Side-chain replacements in a nanobody against an ASCH domain-containing protein

The target is an ASCH domain-containing protein from Terriglobales, possibly a single domain of it.

Target sequence: MGLYNFQKRFVPDILAGRKRHTIRAERAHPDVPGNTLHLYTGLRQKGAKLLMRVCCTKVENIRISLNGVITVDDIALSNDECEQLARRDGFLGRRSFMAFWKGRLPFEGHIIHWKFEGKQ

Starting nanobody, numbered sequentially along the chain: QVQLQESGGGLVQPGGSLRLSCAASGSTFRPLYMGWYRQTPGNQRELVATISILGSTYYADSLKGRFTISRENAENTVYLQMNSLKPEDTAIYYCKYEIDYDFVADFDYWGQGTQVTVSS

This is the structural model for those sequences.
């Protein structure tokens, strides 16, 4: 069962169900759809807090090139799709999302989605 | 900078046991996952086992029941108890630490490796 640690800035969006996925590098034992994900904040510090346990619904491959081109399952995203991805991931938009990735590119990993136990 | 040091490898007869350990130097952080991999000449490293910061474990299917992973969080030390060793278990065993900060700290730290040789 996978543990996912989050920065405090993402916690409100996770608890409200606005953020329903996370982008992570490959793990030794990757989660697959149907697995339970354990969402935490503060795991490596005092006051670790379990936010929720959720069901993984989908795992997509993602690459972000040195020039900032985002490819999901081998399909490059349009500017609008990048904007939407950034907002769903808990950023204000594409600009703040790409600023987070500065110094971390190129990146290859997964988008791990979960079901929020609540309303549409 | 983090350095990982494996120990406990060596030569053992079939059916014997070994206990591998791996400790980190140069840091006091606690990795989210620790694990063991092994590699034979000409092949890719294969996963043996992982353990999370909360103690949940995963084992490669063919190795479950003979090997046990454990960790000591206070010392950032991971262990692999290997029982009922077979010649097929002969390999270089590597420890791996995974650090997770919602991408920023998903660094893979690898040990130098320790040789395990199972011979009649």
């Amino acid at each position: 069962m996978g543990l996912y640690n989050f920065q405090k800035r993402f916690v409100p969006d996770i608890l409200a169900g606005r953020k329903r996925h996370t982008i992570r590098a490959e793990r030794a034992h990757p989660d697959v759809p149907g697995n339970t994900l354990h969402l935490y904040t503060g795991l490596r510090q005092k006051g670790a807090k379990l936010l929720m346990r959720v069901c993984c619904t989908k795992v997509e491959n993602i690459r972000i090139s040195l020039n900032g081109v985002i490819t999901v399952d081998d399909i490059a995203l349009s500017n609008d799709e990048c904007e939407q991805l950034a907002r769903r991931d808990g950023f204000l938009g594409r600009r703040s999302f790409m600023a987070f990735w500065k110094g971390r590119l190129p990146f290859e990993g997964h988008i791990i989605h979960w079901k929020f136990e609540g309303k549409q | 900078q983090v350095q990982l040091q494996e120990s406990g490898g060596g030569l053992v007869q079939p059916g014997g046991s070994l206990r591998l350990s791996c400790a980190a130097s140069g840091s006091t952080f606690r990795p989210l996952y620790m694990g063991w991999y092994r590699q034979t000449p000409g092949n890719q490293r294969e996963l043996v086992a992982t353990i999370s910061i909360l103690g949940s474990t995963y084992y490669a299917d063919s190795l479950k029941g003979r090997f046990t992973i454990s960790r000591e969080n206070a010392e950032n030390t991971v262990y692999l108890q290997m029982n009922s060793l077979k010649p097929e278990d002969t390999a270089i065993y590597y420890c791996k630490y995974e650090i997770d900060y919602d991408f920023v700290a998903d660094f893979d730290y690898w040990g130098q490796g320790t040789q395990v040789t199972v011979s009649s």

All structures and outcomes here come from computer prediction, and none is measured.

The first candidate changes the nanobody by Tyr58→Gln in CDR2 and Phe103→Val and Asp106→Val in CDR3. Tyr58 rests on target His29, Phe103 lies against target Phe100 and Trp101, and Asp106 has no regular partner. Computed binding goes down. No reliable complex emerges, plausibly because two aromatic contact surfaces are removed together.

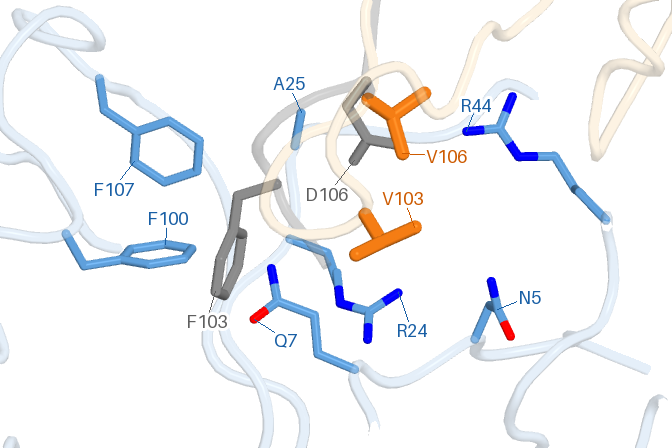
Phe103→Val and Asp106→Val, overlaid on the earlier pose near target Arg24 and Phe100, with old side chains gray, new ones orange and target residues blue. These views use one predicted model apiece and draw its polar contacts as dashes; the discussion ignores those that don't recur across predictions.

The next candidate combines Tyr33→His, Tyr58→Gln and Phe103→Leu. Besides the two rings just described, it alters a CDR1 tyrosine that hydrogen-bonds to the target's Leu3 backbone and Arg27. It comes out behind the starting design in the prediction, with an uncertain placement. Histidine may be too short for those bonds, although either other replacement could be responsible.

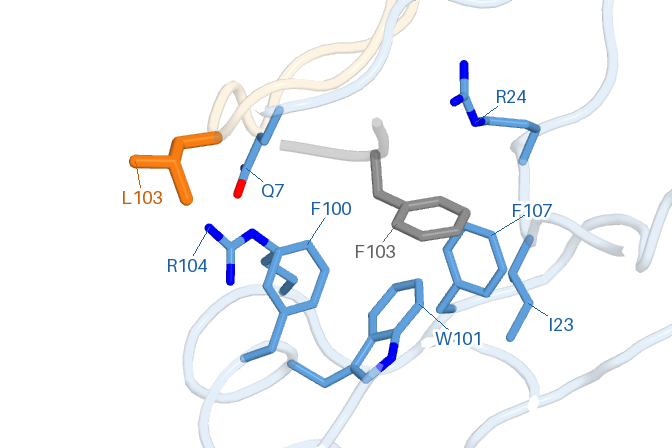
Phe103→Leu, overlaid on the earlier pose beside target Phe100 and Trp101.

Leu54→Phe, Glu98→Ile and Ile99→Leu follow. In CDR2, Leu54 sits against target Leu3, Tyr40 and Leu43; in CDR3, Glu98 hydrogen-bonds to the target's Ala28 backbone and Ile99 grazes target Arg44. Predicted binding is weaker, and the model settles on no clear arrangement. One possible cause is that isoleucine lacks the carboxylate needed to accept a backbone hydrogen bond.

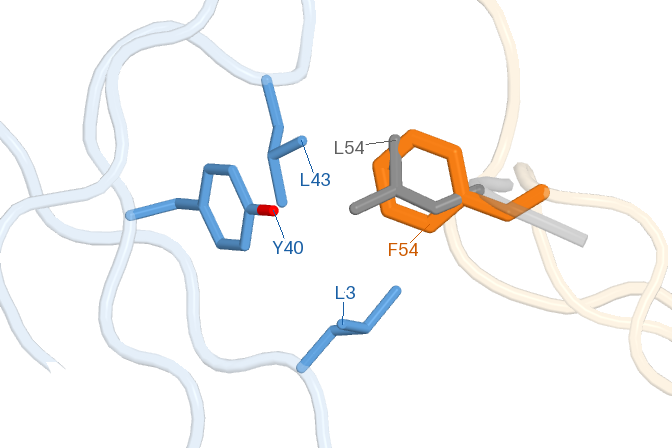
Leu54→Phe with target Leu3, Tyr40 and Leu43.

Another candidate pairs Phe29→Tyr and Arg30→Gly in CDR1 with Asp100→Trp in CDR3. The first two residues only brush target Arg44, whereas Asp100 forms salt bridges with target Arg24 and Arg27. The result is a predicted loss, with no trustworthy pose. A bulky indole may fit poorly where a small polar group meets the arginines.

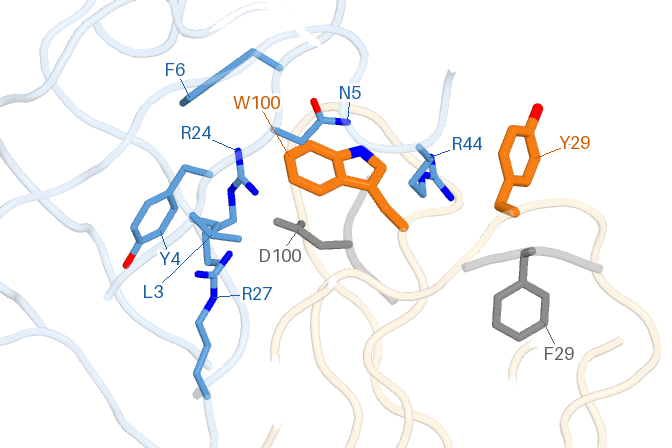
Asp100→Trp and Phe29→Tyr near target Arg24, Arg27 and Arg44.

Leu32→Met, Thr50→Pro and Ile99→Leu come next. Leu32 in CDR1 contacts target Leu3 and Leu43, while Thr50 in CDR2 and Ile99 lightly touch target Ala28 and Arg44, respectively. This candidate is inferior by the score and cannot be placed reliably. The old contacts explain little, though proline could distort the strand entering CDR2.

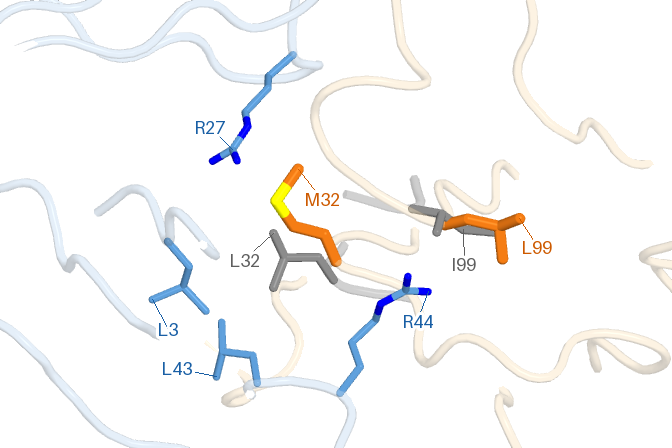
Leu32→Met and Ile99→Leu, overlaid on the earlier pose near target Leu3, Leu43 and Arg44.

The following candidate carries Ser56→Asp, Tyr58→Trp and Tyr101→Lys. Ser56 in CDR2 skims target Met1, Tyr58 rests on target His29, and Tyr101 in CDR3 lies along target Arg44 and hydrogen-bonds to it. Computed binding goes up, and all three are carried forward in the best design so far. Asp56 now presses on Met1, and Trp58 adds a hydrogen bond to its contact with His29, while Lys101 hardly reaches Arg44. Elsewhere, the Asp100 backbone bonds to target Arg44, Asp102 forms a salt bridge with target Arg104, and Phe103 reaches target Gln7. Closer CDR2 contacts and these CDR3 adjustments may outweigh the lost tyrosine.

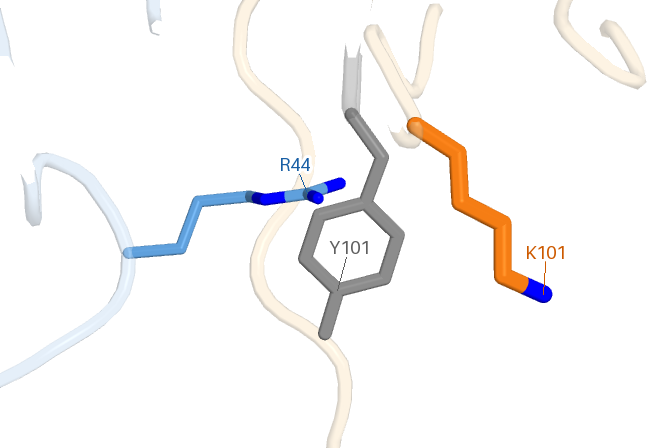
Tyr101→Lys beside target Arg44.

On this background, Leu54→Phe, Asp100→Gln and Lys101→Tyr are tested. Leu54 meets the target's Leu3, Tyr40 and Leu43, Asp100 holds target Arg24 by a salt bridge and Arg44 through its backbone, and Lys101 makes little contact. The candidate comes out ahead in the prediction and becomes the best design so far. Phe54 keeps the same partners with a larger surface. Gln100 gives up its predecessor's contacts, but lies against target Arg27 and hydrogen-bonds to it and to the Glu26 backbone. Tyr101 covers target Asn5, Leu43 and Arg44. Ile53 loses its packing on target Leu43 and Arg44, and Asp102 its bridge to target Arg104. Fuller packing and the removal of a positive charge beside Arg44 may both help. Since Phe54 is tolerated here, the other replacements are likelier causes of the earlier loss involving it.

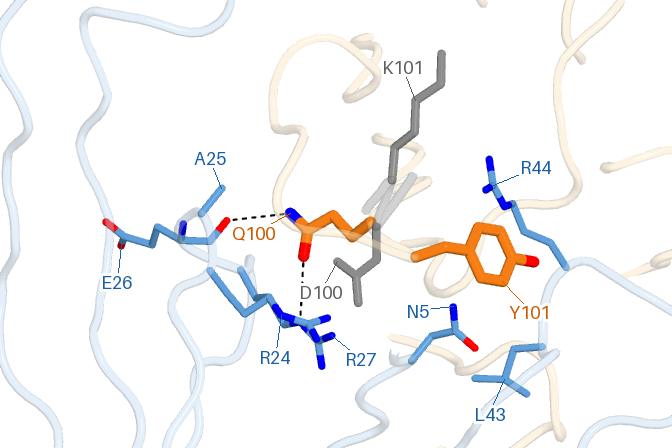
Asp100→Gln and Lys101→Tyr among target Asn5, Glu26, Arg27, Leu43 and Arg44.

Phe29→Leu and Ser52→Trp then alter two residues with marginal contacts, Phe29 to target Arg44 and Ser52, in CDR2, to target Leu3. Predicted binding is much weaker, and no dependable complex forms. Tryptophan may be too large for the space beside Leu3, or Phe29 may support the shape of CDR1.

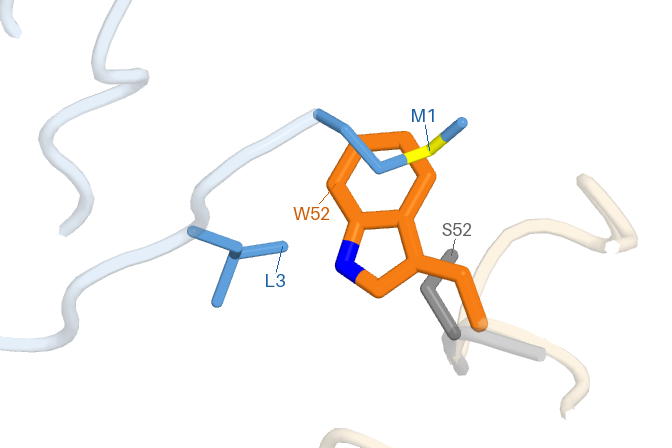
Ser52→Trp near target Met1 and Leu3.

A candidate confined to CDR3 has Tyr101→Phe, Asp102→Thr and Val104→Ser. Tyr101 covers target Asn5, Leu43 and Arg44, Asp102 at this stage forms a salt bridge with that arginine, and Val104 leans on target Arg104. Computed binding goes down sharply, leaving the pose unresolved. Losing a hydroxyl, a negative charge and a nonpolar contact together probably leaves the loop less suited to this arginine-rich surface.

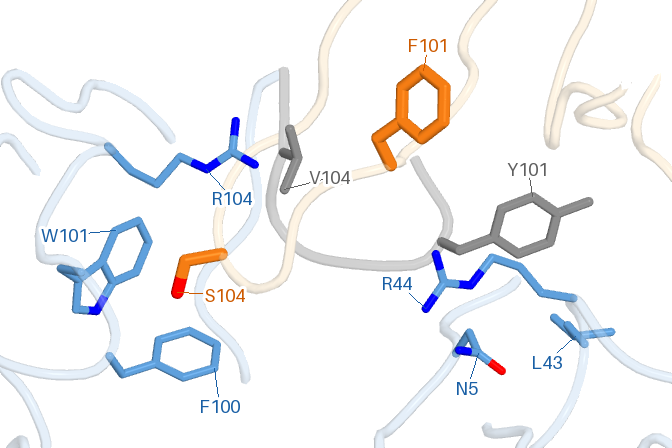
Tyr101→Phe and Val104→Ser, overlaid on the earlier pose near target Leu43, Arg44 and Arg104.

Tyr33→Val, Phe54→Tyr and Tyr101→Gln span all three loops. Tyr33 contacts target Leu3 and Arg27, hydrogen-bonding to Arg27 and the Met1 and Leu3 backbones. Phe54 occupies the target's Leu3, Tyr40 and Leu43 patch, and Tyr101 lies over target Arg44 and its neighbors. The predicted loss is large, with no convincing placement. Valine cannot supply tyrosine's hydrogen bonds, and a hydroxyl at position 54 may be unwelcome on a mostly nonpolar patch.

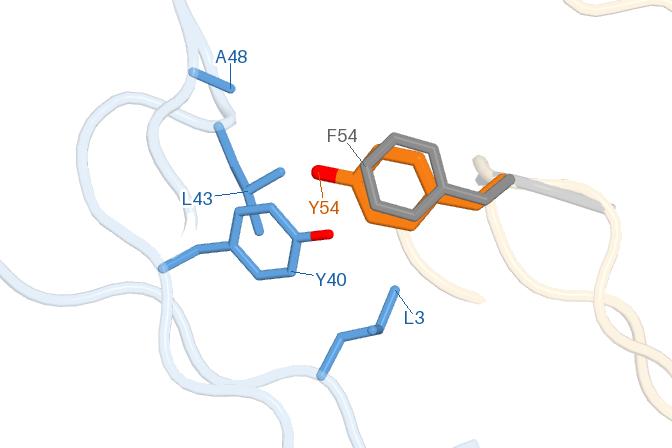
Phe54→Tyr, overlaid on the earlier pose among target Leu3, Tyr40 and Leu43.

Next are Ser52→Asp and Val104→Pro, where the serine grazes target Leu3 and the valine leans on target Arg104. The pair is superior by the score, and both join the best design so far. Asp52 makes firmer contact with Leu3, while Pro104 keeps the packing on Arg104 and adds a backbone hydrogen bond to it. Proline may steady CDR3 in a shape that presents its carbonyl to the arginine, but the two contributions cannot be separated.

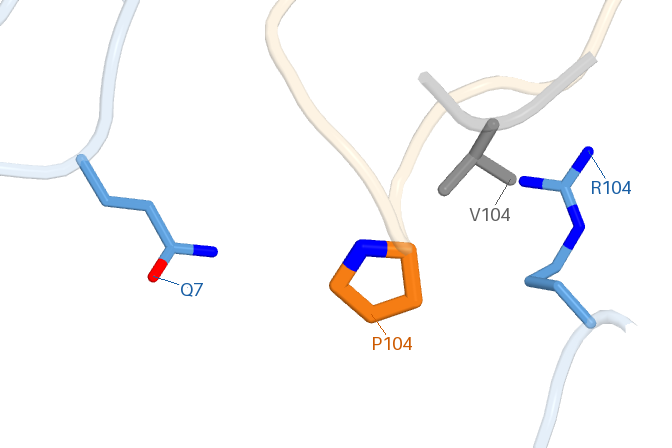
Val104→Pro near target Gln7 and Arg104, with the old binder overlaid on the new pose.

A further candidate introduces Thr50→Gln, Tyr101→Pro and Phe103→Gln. Thr50 lightly touches target Ala28 and His29, and Tyr101 covers target Asn5, Leu43 and Arg44. Phe103 nestles against target Phe100, Trp101 and Arg104, with a backbone bond to target Gln7. It falls far behind in the prediction and has no reliable pose. Removing both rings probably costs much of CDR3's contact surface, and this proline may also bend the loop unfavorably.

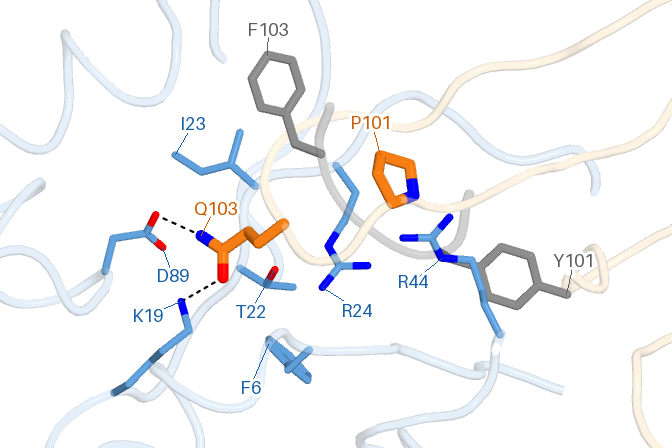
Phe103→Gln and Tyr101→Pro with target Thr22, Ile23, Arg24 and Arg44.

Tyr33→Trp and Trp58→Tyr exchange ring types. Tyr33 hydrogen-bonds to the target's Arg27 and its Met1 and Leu3 backbones, and Trp58 to target His29. Predicted binding is far weaker. Trp33 still contacts Met1, Leu3 and Arg27, and Tyr58 contacts Met1 and His29, but neither makes a hydrogen bond. Leu47, Glu98 and Phe103 also lose packing on target His29, Ala28 and Arg104, respectively. Aromatic bulk alone therefore seems insufficient, and the position of each ring's polar group probably matters.

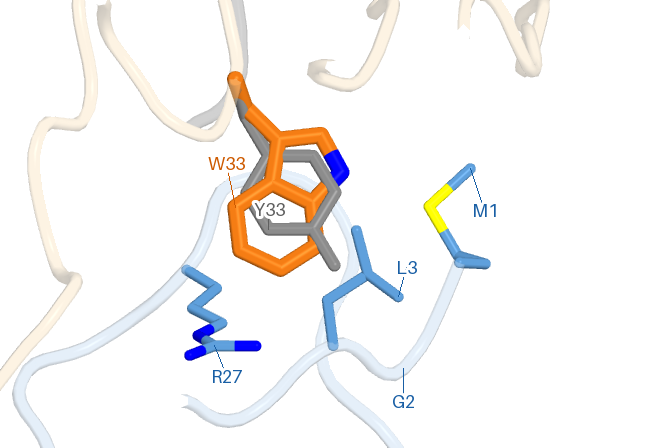
Tyr33→Trp beside target Met1, Leu3 and Arg27.

Trp58→Lys, Glu98→Ile and Tyr101→Phe are examined together. Trp58 holds target His29, Glu98 contacts target Arg27 and bonds to the Ala28 backbone, and Tyr101 lies across target Asn5, Leu43 and Arg44. Computed binding goes down steeply, and the placement is uncertain. Two side-chain hydrogen-bond partners are replaced, and the added lysine and lost glutamate make the nanobody more positive, which may suit this basic surface poorly.

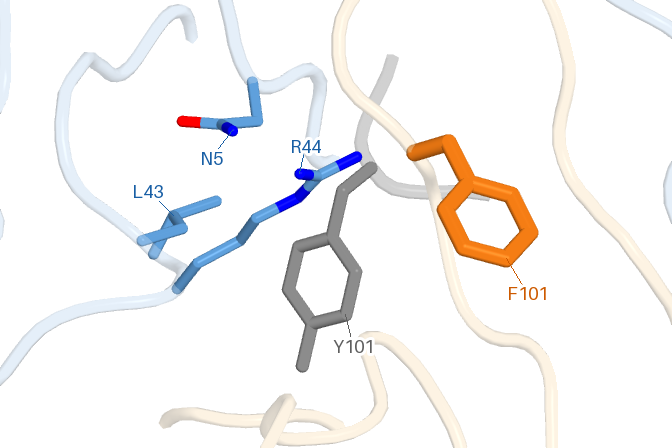
Tyr101→Phe with target Asn5, Leu43 and Arg44.

Another combination is Phe54→Leu, Phe103→Trp and Asp108→Ser. Phe54 meets target Leu3, Tyr40 and Leu43, Phe103 meets target Phe100, Trp101 and Arg104, and Asp108 in CDR3 skims target Glu26. It is markedly inferior by the score. Leu54 misses Leu43, and Ser108 has no consistent partner. Trp103 keeps target Phe100 but shifts onto Ile23, Arg24, Asp89 and Phe91, hydrogen-bonding to Thr22 and the Ile23 backbone. Asp106 gains contact with target Ala25, yet Tyr33 loses its Met1 bond and Leu3 packing, and framework Tyr37 leaves target Ala28. The larger ring may gain local contacts by pulling the rest of the interface out of position.

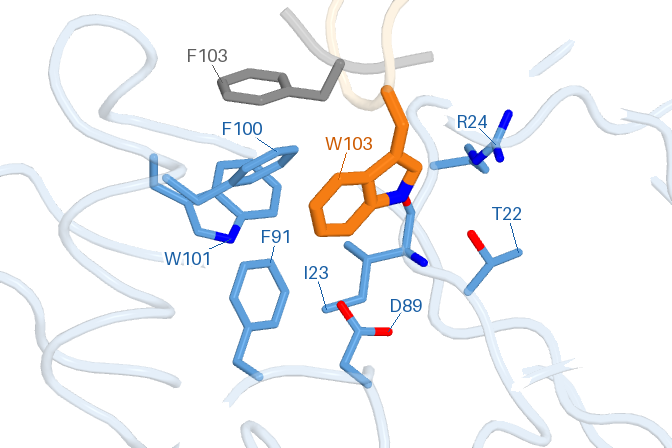
Phe103→Trp among target Thr22, Ile23, Arg24, Asp89, Phe91 and Phe100.

Leu32→Ser, Ile53→Thr and Glu98→Asp each shorten a side chain. Leu32 rests on target Leu3, Ile53 in CDR2 brushes target Leu3 and Leu43, and Glu98 reaches target Arg27 and the Ala28 backbone. The outcome is a large predicted loss without a credible pose. Polar residues probably cover the leucines less well, and aspartate may fall short of Ala28 despite keeping the charge.

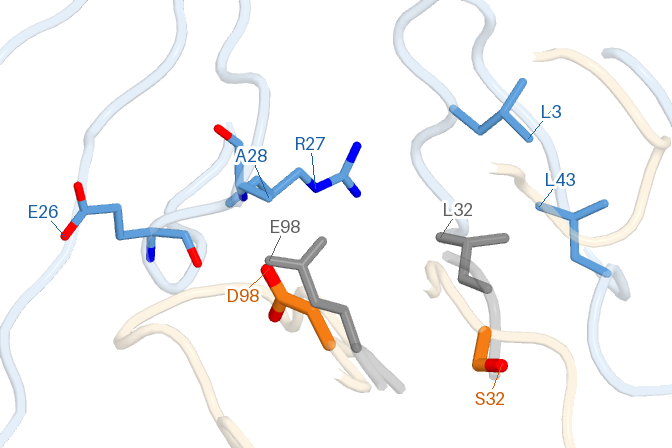
Glu98→Asp and Leu32→Ser, overlaid on the earlier pose near target Leu3, Arg27 and Ala28.

The best design overall carries Ser52→Asp, Leu54→Phe, Ser56→Asp, Tyr58→Trp, Asp100→Gln and Val104→Pro, with Tyr101 restored. Its predicted binding is far stronger than that of the start, although the modelled interface is only moderately confident.

Final sequence: QVQLQESGGGLVQPGGSLRLSCAASGSTFRPLYMGWYRQTPGNQRELVATIDIFGDTWYADSLKGRFTISRENAENTVYLQMNSLKPEDTAIYYCKYEIQYDFPADFDYWGQGTQVTVSS

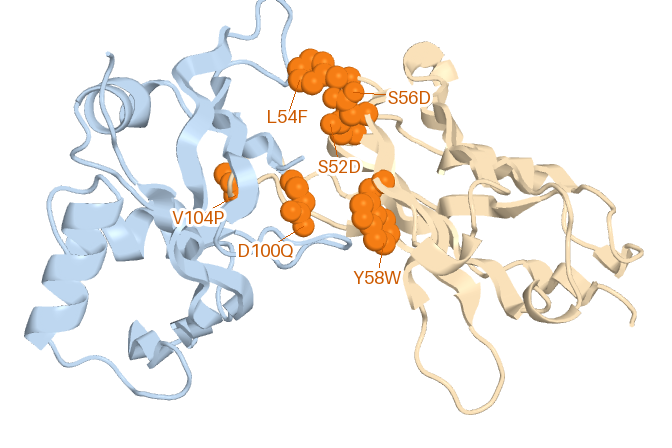
The final complex, with the target pale blue, the nanobody pale orange and side chains that differ from the start as orange spheres.

Because every candidate changes several residues, the preferences at single positions remain inferences. The predictions favor nonpolar cover for the target's Leu3, Tyr40 and Leu43 patch, supplied by nanobody Leu32 and Phe54, with compact aspartates at 52 and 56 against target Leu3 and Met1. They favor rings that also hydrogen-bond: Tyr33 for the target's N-terminal backbone and Arg27, and Trp58 for target His29. In CDR3, they favor the long polar side chains of Glu98 and Gln100 along target Glu26 to Ala28, Tyr101 over target Leu43 and Arg44, Asp102 near target Asn5, Phe103 against target Phe100 and Trp101, and Pro104 beside target Arg104. They argue against tryptophan at nanobody positions 33, 52, 100 or 103, against replacing Tyr33 or Phe103 with smaller residues, and against shortening Glu98 or making it nonpolar.